Engineer: The target is the phosphopantetheine-binding protein from Aphanothecaceae, possibly a single domain of it: MSPLNTKLTAQEIQQWLVDYVAKKLKKDPREISIKTPLSHYGIDSFAELAMIERLETWLNMEIDPTISYDFPTIQQLSNKLAKDLAEIVYF

The starting nanobody is: EVQLVESGGGLVQAGGSLRLSCAASGSVSSTAKTGWYRQAPGKQRVVVASINFLGLTKYSNSVKGRFTISRDNAKNTVYLQMNSLKPEDTAVYYCWLLDPPDTDYWGQGTQVTVSS

Modelled complex:
Amino acid sequence: MSPLNTKLTAQEIQQWLVDYVAKKLKKDPREISIKTPLSHYGIDSFAELAMIERLETWLNMEIDPTISYDFPTIQQLSNKLAKDLAEIVYF
Amino acid sequence: EVQLVESGGGLVQAGGSLRLSCAASGSVSSTAKTGWYRQAPGKQRVVVASINFLGLTKYSNSVKGRFTISRDNAKNTVYLQMNSLKPEDTAVYYCWLLDPPDTDYWGQGTQVTVSS
């Protein structure tokens, strides 16, 4: 099994989050900043939980539903999840 | 648009093997996740196995060690190798594809019947 490329995986998760938020807000994905906290886009906690559930399904991993408290931007969240996935694959 | 076509179901004696195939056509994302669900008579549809874009697999406890999911990306085809089949594996098996971020596609289902 090849080592997981954490940067490429983070980029794929980042794109997923951009596309998801853009679709939820009915915006072009190019309008979504990866450095802006998700709360700034008006995504409430219920919508955030639904997003996390779909992300768990796609990634085959469990995600703490409060993860955005510590990693509130798309960039921070995607980097965190890519690191977590790398630990799962290696261990 | 994605279309999924399952094949490989049938009648088999307990202890036997079957291999299911699901061919995906249309605009399939390179990061799509694919898998298999099954629905036994009178029961809810439940996950059997899945494989994500990283090649990470997940299996229900009831099939671990007996079933193997695999994917051939060149053919846009996912497989379920089912060994050591038991009567309780009798169900309609559905191919499933999650096109990111949040679009699900389902196949028509293929019947698997395991006789004792």
């Amino acid at each position: 099994m090849s080592p997981l490329n954490t940067k490429l995986t983070a980029q794929e998760i980042q794109q997923w989050l951009v596309d998801y938020v853009a679709k939820k807000l009915k915006k072009d994905p190019r309008e979504i900043s990866i450095k802006t906290p998700l709360s700034h886009y008006g995504i409430d906690s219920f919508a955030e939980l639904a997003m996390i559930e779909r992300l768990e399904t796609w990634l085959n991993m469990e995600i703490d539903p409060t993860i955005s408290y510590d990693f509130p931007t798309i960039q921070q969240l995607s980097n965190k999840l890519a690191k977590d996935l790398a630990e799962i694959v290696y261990f | 648009e994605v279309q999924l076509v399952e094949s490989g179901g049938g009648l088999v004696q307990a202890g036997g093997s079957l291999r299911l195939s699901c061919a995906a056509s249309g605009s399939v994302s390179s990061t799509a996740k694919t898998g298999w669900y099954r629905q036994a008579p009178g029961k809810q549809r439940v996950v059997v196995a899945s494989i994500n874009f990283l090649g990470l697999t997940k299996y229900s406890n009831s099939v671990k060690g007996r079933f193997t999911i695999s994917r051939d990306n060149a053919k846009n085809t996912v497989y379920l190798q089912m060994n050591s089949l038991k009567p309780e594996d009798t169900a309609v098996y559905y191919c499933w594809l999650l096109d990111p971020p949040d679009t699900d596609y389902w196949g028509q289902g293929t019947q698997v019947t395991v006789s004792s």

Analyst: All structures and outcomes here are computed predictions, not measurements.

Engineer: Numbering sequentially along each chain, what does A32S in the binder's CDR1 do?

Analyst: It scores below the starting design, which remains the running best. Neither alanine nor serine steadily touches the target. Binder K58 gains contact with target N60, but the contacts don't explain the decline.

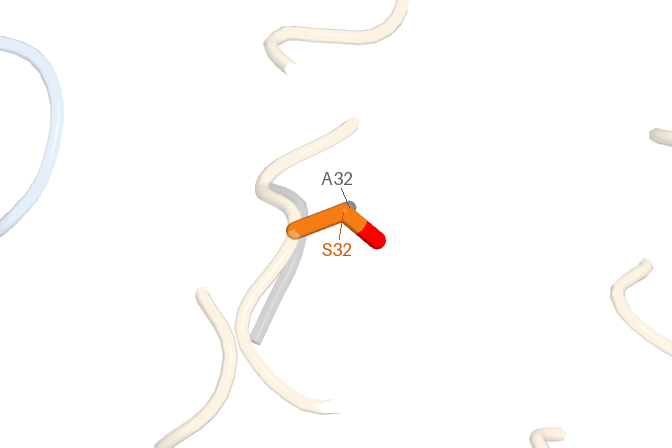
A32S, with the old side chain gray and the new orange; target residues, blue in close-ups, are too distant to appear here. Only one of the repeated predictions is pictured each time, with dashes for its possible hydrogen bonds; some don't hold up in repeat predictions, and the text doesn't count them.

Engineer: What about L54Q/L98F?

Analyst: The modelled interaction gets much weaker. The leucines meet target L4 and L85 from CDR2 and target W58 from CDR3, whereas the mutant cannot be placed reliably. Polar glutamine may suit the leucine patch poorly, though neither change is isolated.

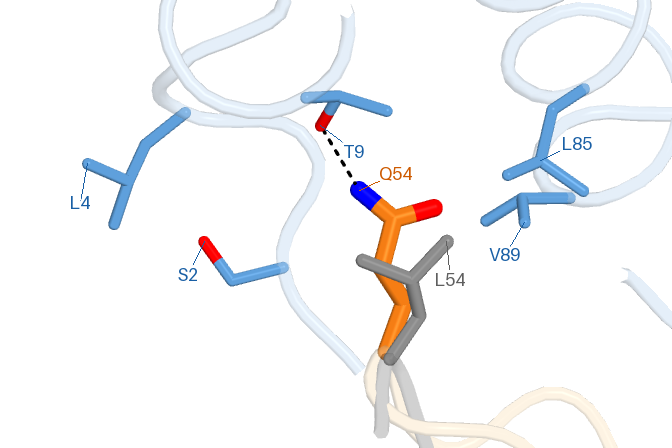
L54Q with target L4, T9, L85 and V89.

Engineer: And F53H/L54D/L56D, all in CDR2?

Analyst: That is a far poorer predicted binder, with no dependable arrangement on the target. Originally, binder F53 lies against target E12 and W58, L54 against target L4 and L85, and L56 against target V89. Bringing two carboxylates to this largely nonpolar surface is probably costly.

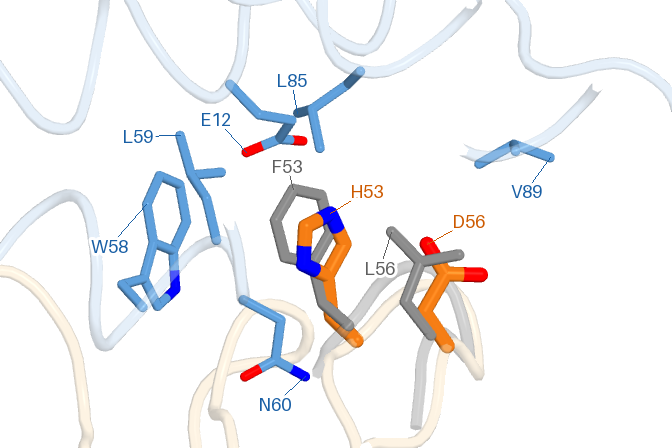
L56D and F53H overlaid on the earlier design's pose, with target E12, W58, N60 and V89.

Engineer: How does L54Y/D102Y fare?

Analyst: It scores far below the running best, and its placement is uncertain. Binder D102 rests against target Y20 and forms a salt bridge with target R54, which tyrosine cannot reproduce. The other tyrosine might also crowd target L4 and L85.

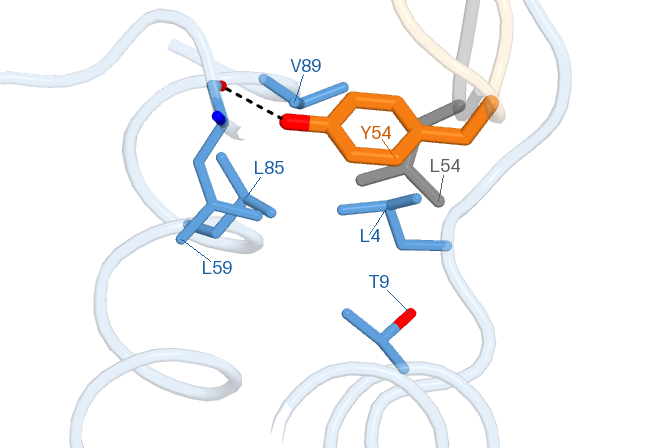
L54Y with target L4, T9, L59, L85 and V89.

Engineer: What happens with D104T alone?

Analyst: The modelled interaction weakens sharply. Binder D104, in CDR3, also forms a salt bridge with target R54, and with neutral threonine no trustworthy complex emerges. Since this is a single change, it suggests that the charge matters even with binder D102 still present.

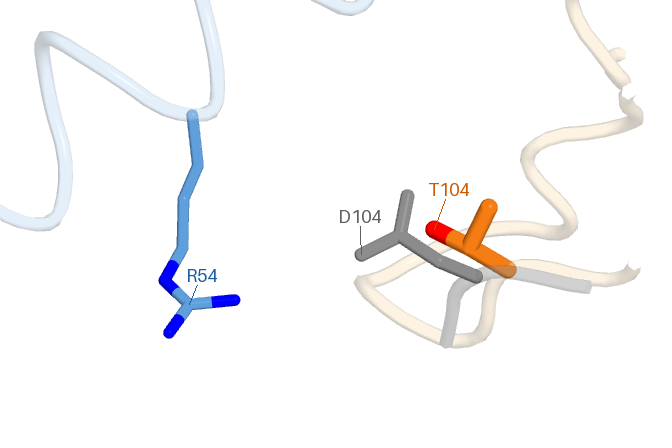
D104T with target R54.

Engineer: And P100D/D102A in the same loop?

Analyst: This mutant is a much poorer predicted binder, without a well-defined pose. Alanine removes the carboxylate that pairs with target R54, while aspartate replaces a proline grazing target W16 and W58. An acid elsewhere in the loop apparently does not compensate, and losing proline may loosen the backbone.

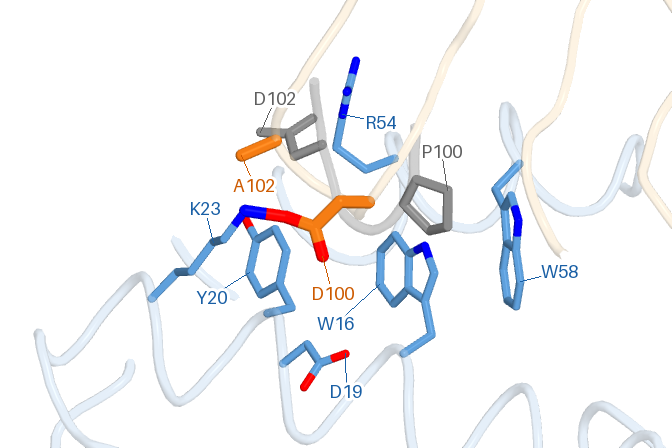
D102A and P100D with target W16, Y20, R54 and W58.

Engineer: What does F53L/L54F/K58L do?

Analyst: It scores far below the running best. Binder L53 still meets target E12 and W58, F54 adds target T9 to L4 and L85, and L58 sits more fully against target N60 than lysine does. Binder T31 loses target E12, but these contacts hardly explain so large a drop. Keeping CDR2 hydrophobic is evidently not enough.

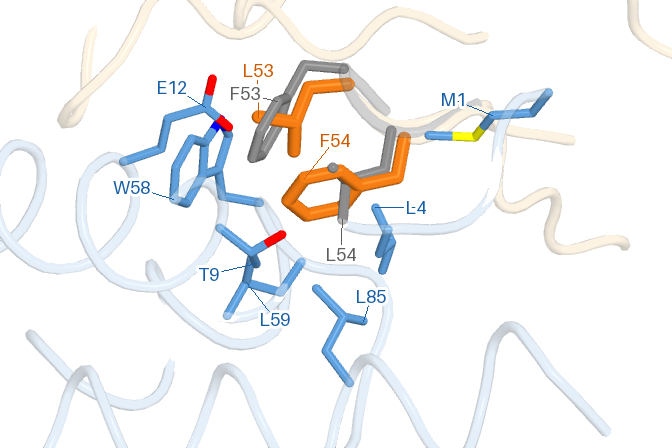
L54F and F53L with target L4, T9, E12, W58 and L85.

Engineer: How about L54A/P100A/P101V?

Analyst: The modelled interaction becomes far weaker, and the binder's position is unresolved. Binder P101 normally nestles against target W16, D19 and Y20, with its backbone hydrogen-bonded to W16. Replacing both prolines may disturb that loop shape, while alanine at 54 has less reach toward target L4 and L85.

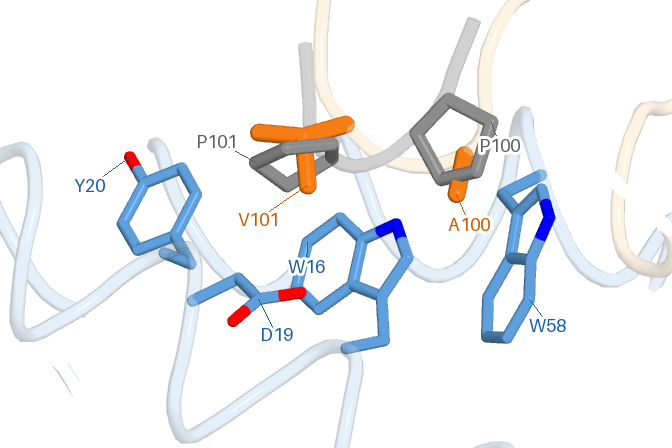
P101V and P100A with target W16, D19, Y20 and W58.

Engineer: And K58R/P100I/D102E?

Analyst: It is a far poorer predicted binder, with no reliable pose. Binder K58 and P100 only brush the target, whereas D102 bridges to target R54. Glutamate keeps the charge but adds length, which might spoil that geometry, though either other change could be responsible.

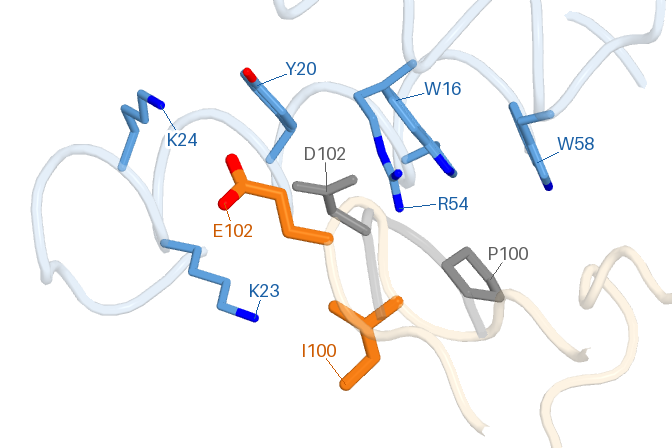
D102E and P100I with target W16, Y20, R54 and W58.

Engineer: What comes of L56G?

Analyst: The mutant scores far below the running best. Glycine keeps the backbone hydrogen bond to target N60, but the leucine's contact with target V89 disappears and the binder shifts. The side chain probably helps seat CDR2, and glycine's flexibility may add to the cost.

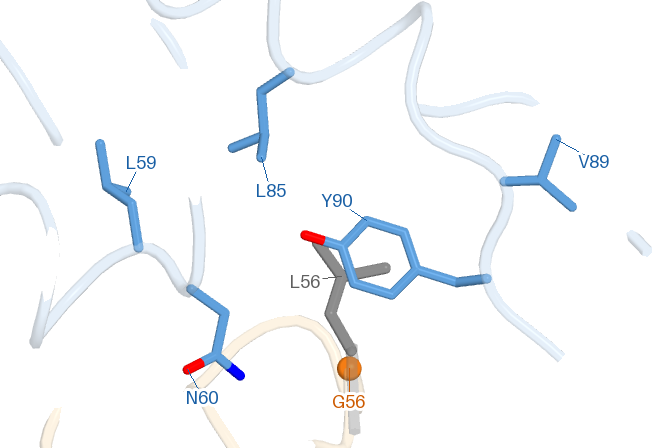
L56G with target L59, N60, L85 and V89.

Engineer: What about L56I/L98Y/P101D?

Analyst: The modelled interaction is much weaker, leaving no convincing pose. The original residues meet target V89, W58 and the W16/D19/Y20 patch, respectively. Aspartate near target D19 could be repelled, but its effect cannot be separated from the altered shapes at binder 56 and 98.

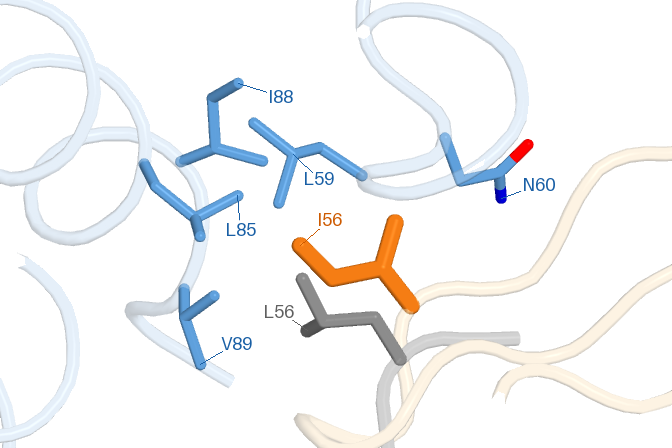
L56I with target L59, N60, I88 and V89.

Engineer: And T57I in the binder's CDR2?

Analyst: It scores above the starting design and becomes the running best. Isoleucine, like threonine, only skims target N60. However, binder N52 gains a hydrogen bond to the backbone of target W58, and binder K58 settles against target N60. The benefit may therefore be indirect, through the positioning of CDR2.

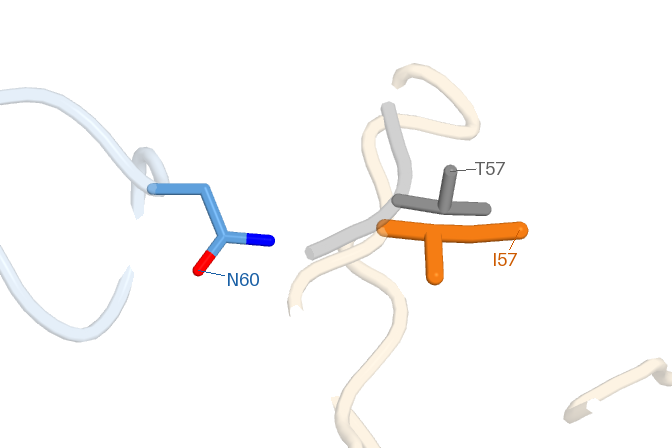
Binder T57I with target N60.

Engineer: With that carried forward, what does K33P do in CDR1?

Analyst: It gives a poorer predicted binder and is dropped. Lysine touches target T57 and W58 and hydrogen-bonds to target N60 and the T57 backbone; proline keeps only the W58 contact. Binder S50 gains a hydrogen bond to target N60, and binder N52 leans on target L59 and N60. Those gains may not offset the losses, which include the hydrogen bonds from binder T31 and N52 to target W58 and T31's contact with target E12.

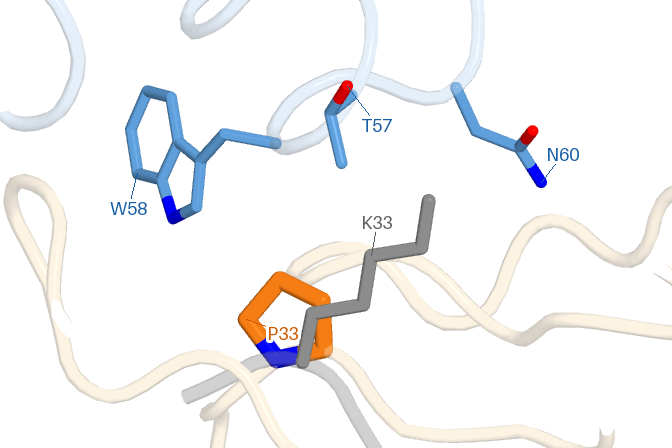
K33P with target T57, W58 and N60.

Engineer: How does V28I compare?

Analyst: It scores about level with the running best, which stays unchanged. Neither side chain at this CDR1 position makes lasting contact with the target. Binder T31 comes to rest against target W58, with no clear benefit.

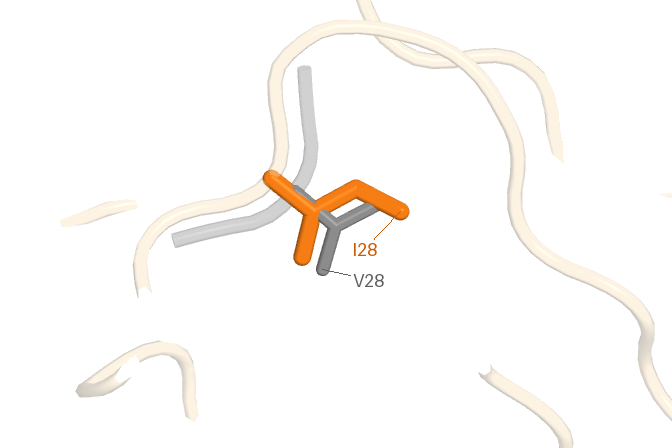
V28I, with no target residue near enough to draw.

Engineer: What about V28I/A32S/K33P together?

Analyst: The modelled interaction gets stronger, and all three join the running best, although none helps alone. Binder I28 and S32 make no steady contacts, and P33 again keeps only target W58. Binder S50 now hydrogen-bonds to target N60 through both backbone and side chain. Binder T31 lies against target W58 and keeps the contacts it loses with K33P alone. Meanwhile, binder N52 loses its bond to target W58, and L54 loses target L4. Perhaps the neighboring changes let CDR1 accommodate proline.

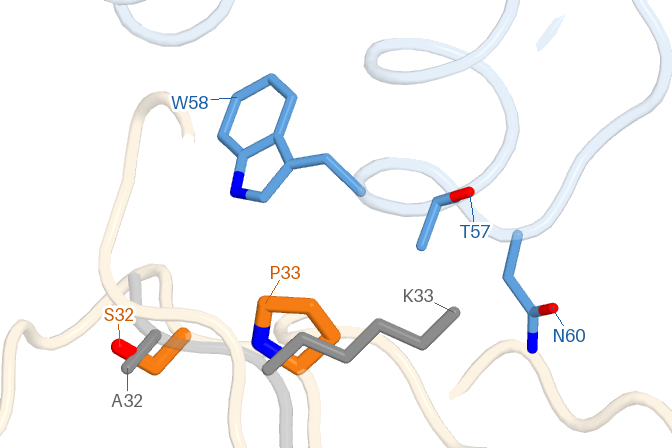
K33P and A32S with target T57, W58 and N60.

Engineer: From there, what does I57L/L98R/P101R do?

Analyst: It scores far below the running best, with no credible placement. Binder L98 sits against target T57 and W58, and P101 against target W16, D19 and Y20. Long, charged arginines probably fit these aromatic surfaces badly and might repel target R54, although I57L could also contribute.

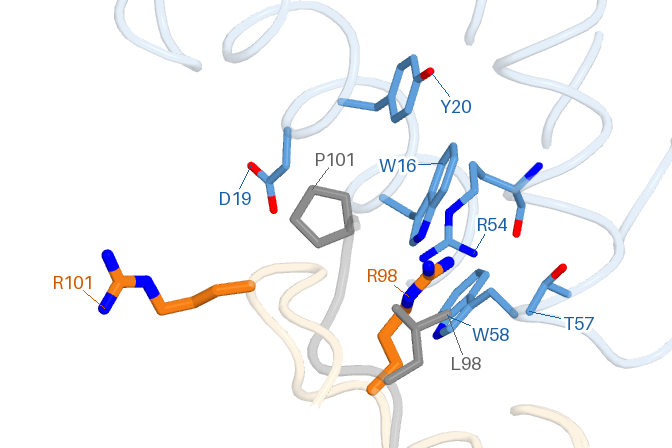
L98R and P101R overlaid on the earlier design's pose, with target W16, Y20, R54 and W58.

Engineer: And F53G/L98F?

Analyst: That is a much poorer predicted binder. Glycine trades the ring's contacts with target E12 and W58 for a backbone hydrogen bond to W58, while F98 reaches target R54 as well as T57 and W58. The pose moves, bringing binder L54 onto target E12, W58 and L59. Binder T31 loses its packing with target E12 and W58, and S50 loses its backbone bond to target N60. The binder may be shifting to fill the space the ring leaves, but neither change is isolated.

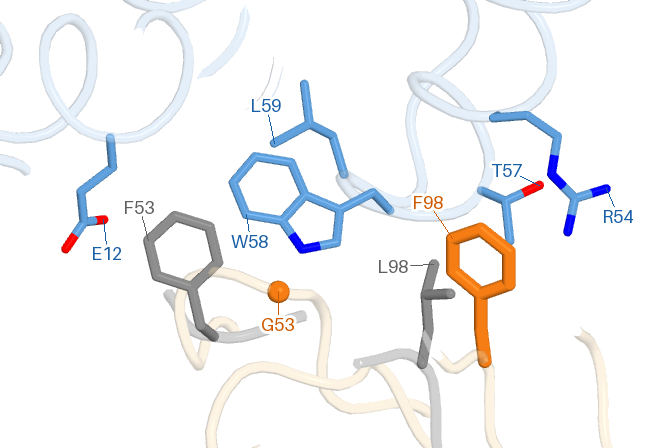
L98F and F53G with target E12, R54, T57, W58 and L59.

Engineer: What about P33V/N52S?

Analyst: This mutant is a better predicted binder and becomes the running best. Valine touches target W58 just as proline does. Serine stays against target N60 but gives up asparagine's contact with target L59, including the hydrogen bond to its backbone. Those contacts don't explain the gain; a less constrained backbone at 33 or a smaller side chain at 52 might ease the fit.

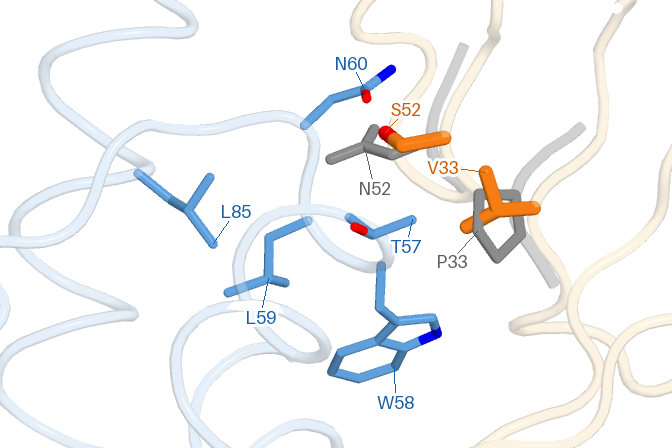
N52S and P33V with target T57, W58, L59 and N60.

Engineer: Which design is best overall?

Analyst: That one, which carries V28I/A32S/K33V/N52S/T57I and scores far above the start, with a confidently predicted interface: EVQLVESGGGLVQAGGSLRLSCAASGSISSTSVTGWYRQAPGKQRVVVASISFLGLIKYSNSVKGRFTISRDNAKNTVYLQMNSLKPEDTAVYYCWLLDPPDTDYWGQGTQVTVSS

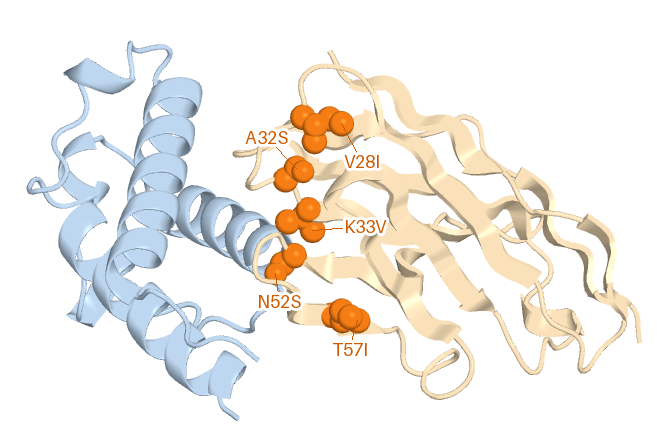
The final complex, with the target pale blue, the binder pale orange and side chains that differ from the start as orange spheres.

Engineer: So what does this target want from a binder?

Analyst: The predictions favor surrounding target W58 with mostly nonpolar groups: binder T31, V33, aromatic F53, L98 and P100. They favor proline at binder 101 against target W16 and Y20, leucines at 54 and 56 for target L4, L85 and V89, and aspartates at 102 and 104 for target R54. Near target N60, they favor small serines at binder 50 and 52, with isoleucine at 57. Single changes support binder L56, I57 and D104; the other preferences rest on contacts or combined changes.

The predictions argue against removing those acids, putting charges on the hydrophobic patches, or cutting contacting side chains down to glycine. The predicted gains come from adjusting residues around the main contacts, and in CDR1 those changes are best judged in combination.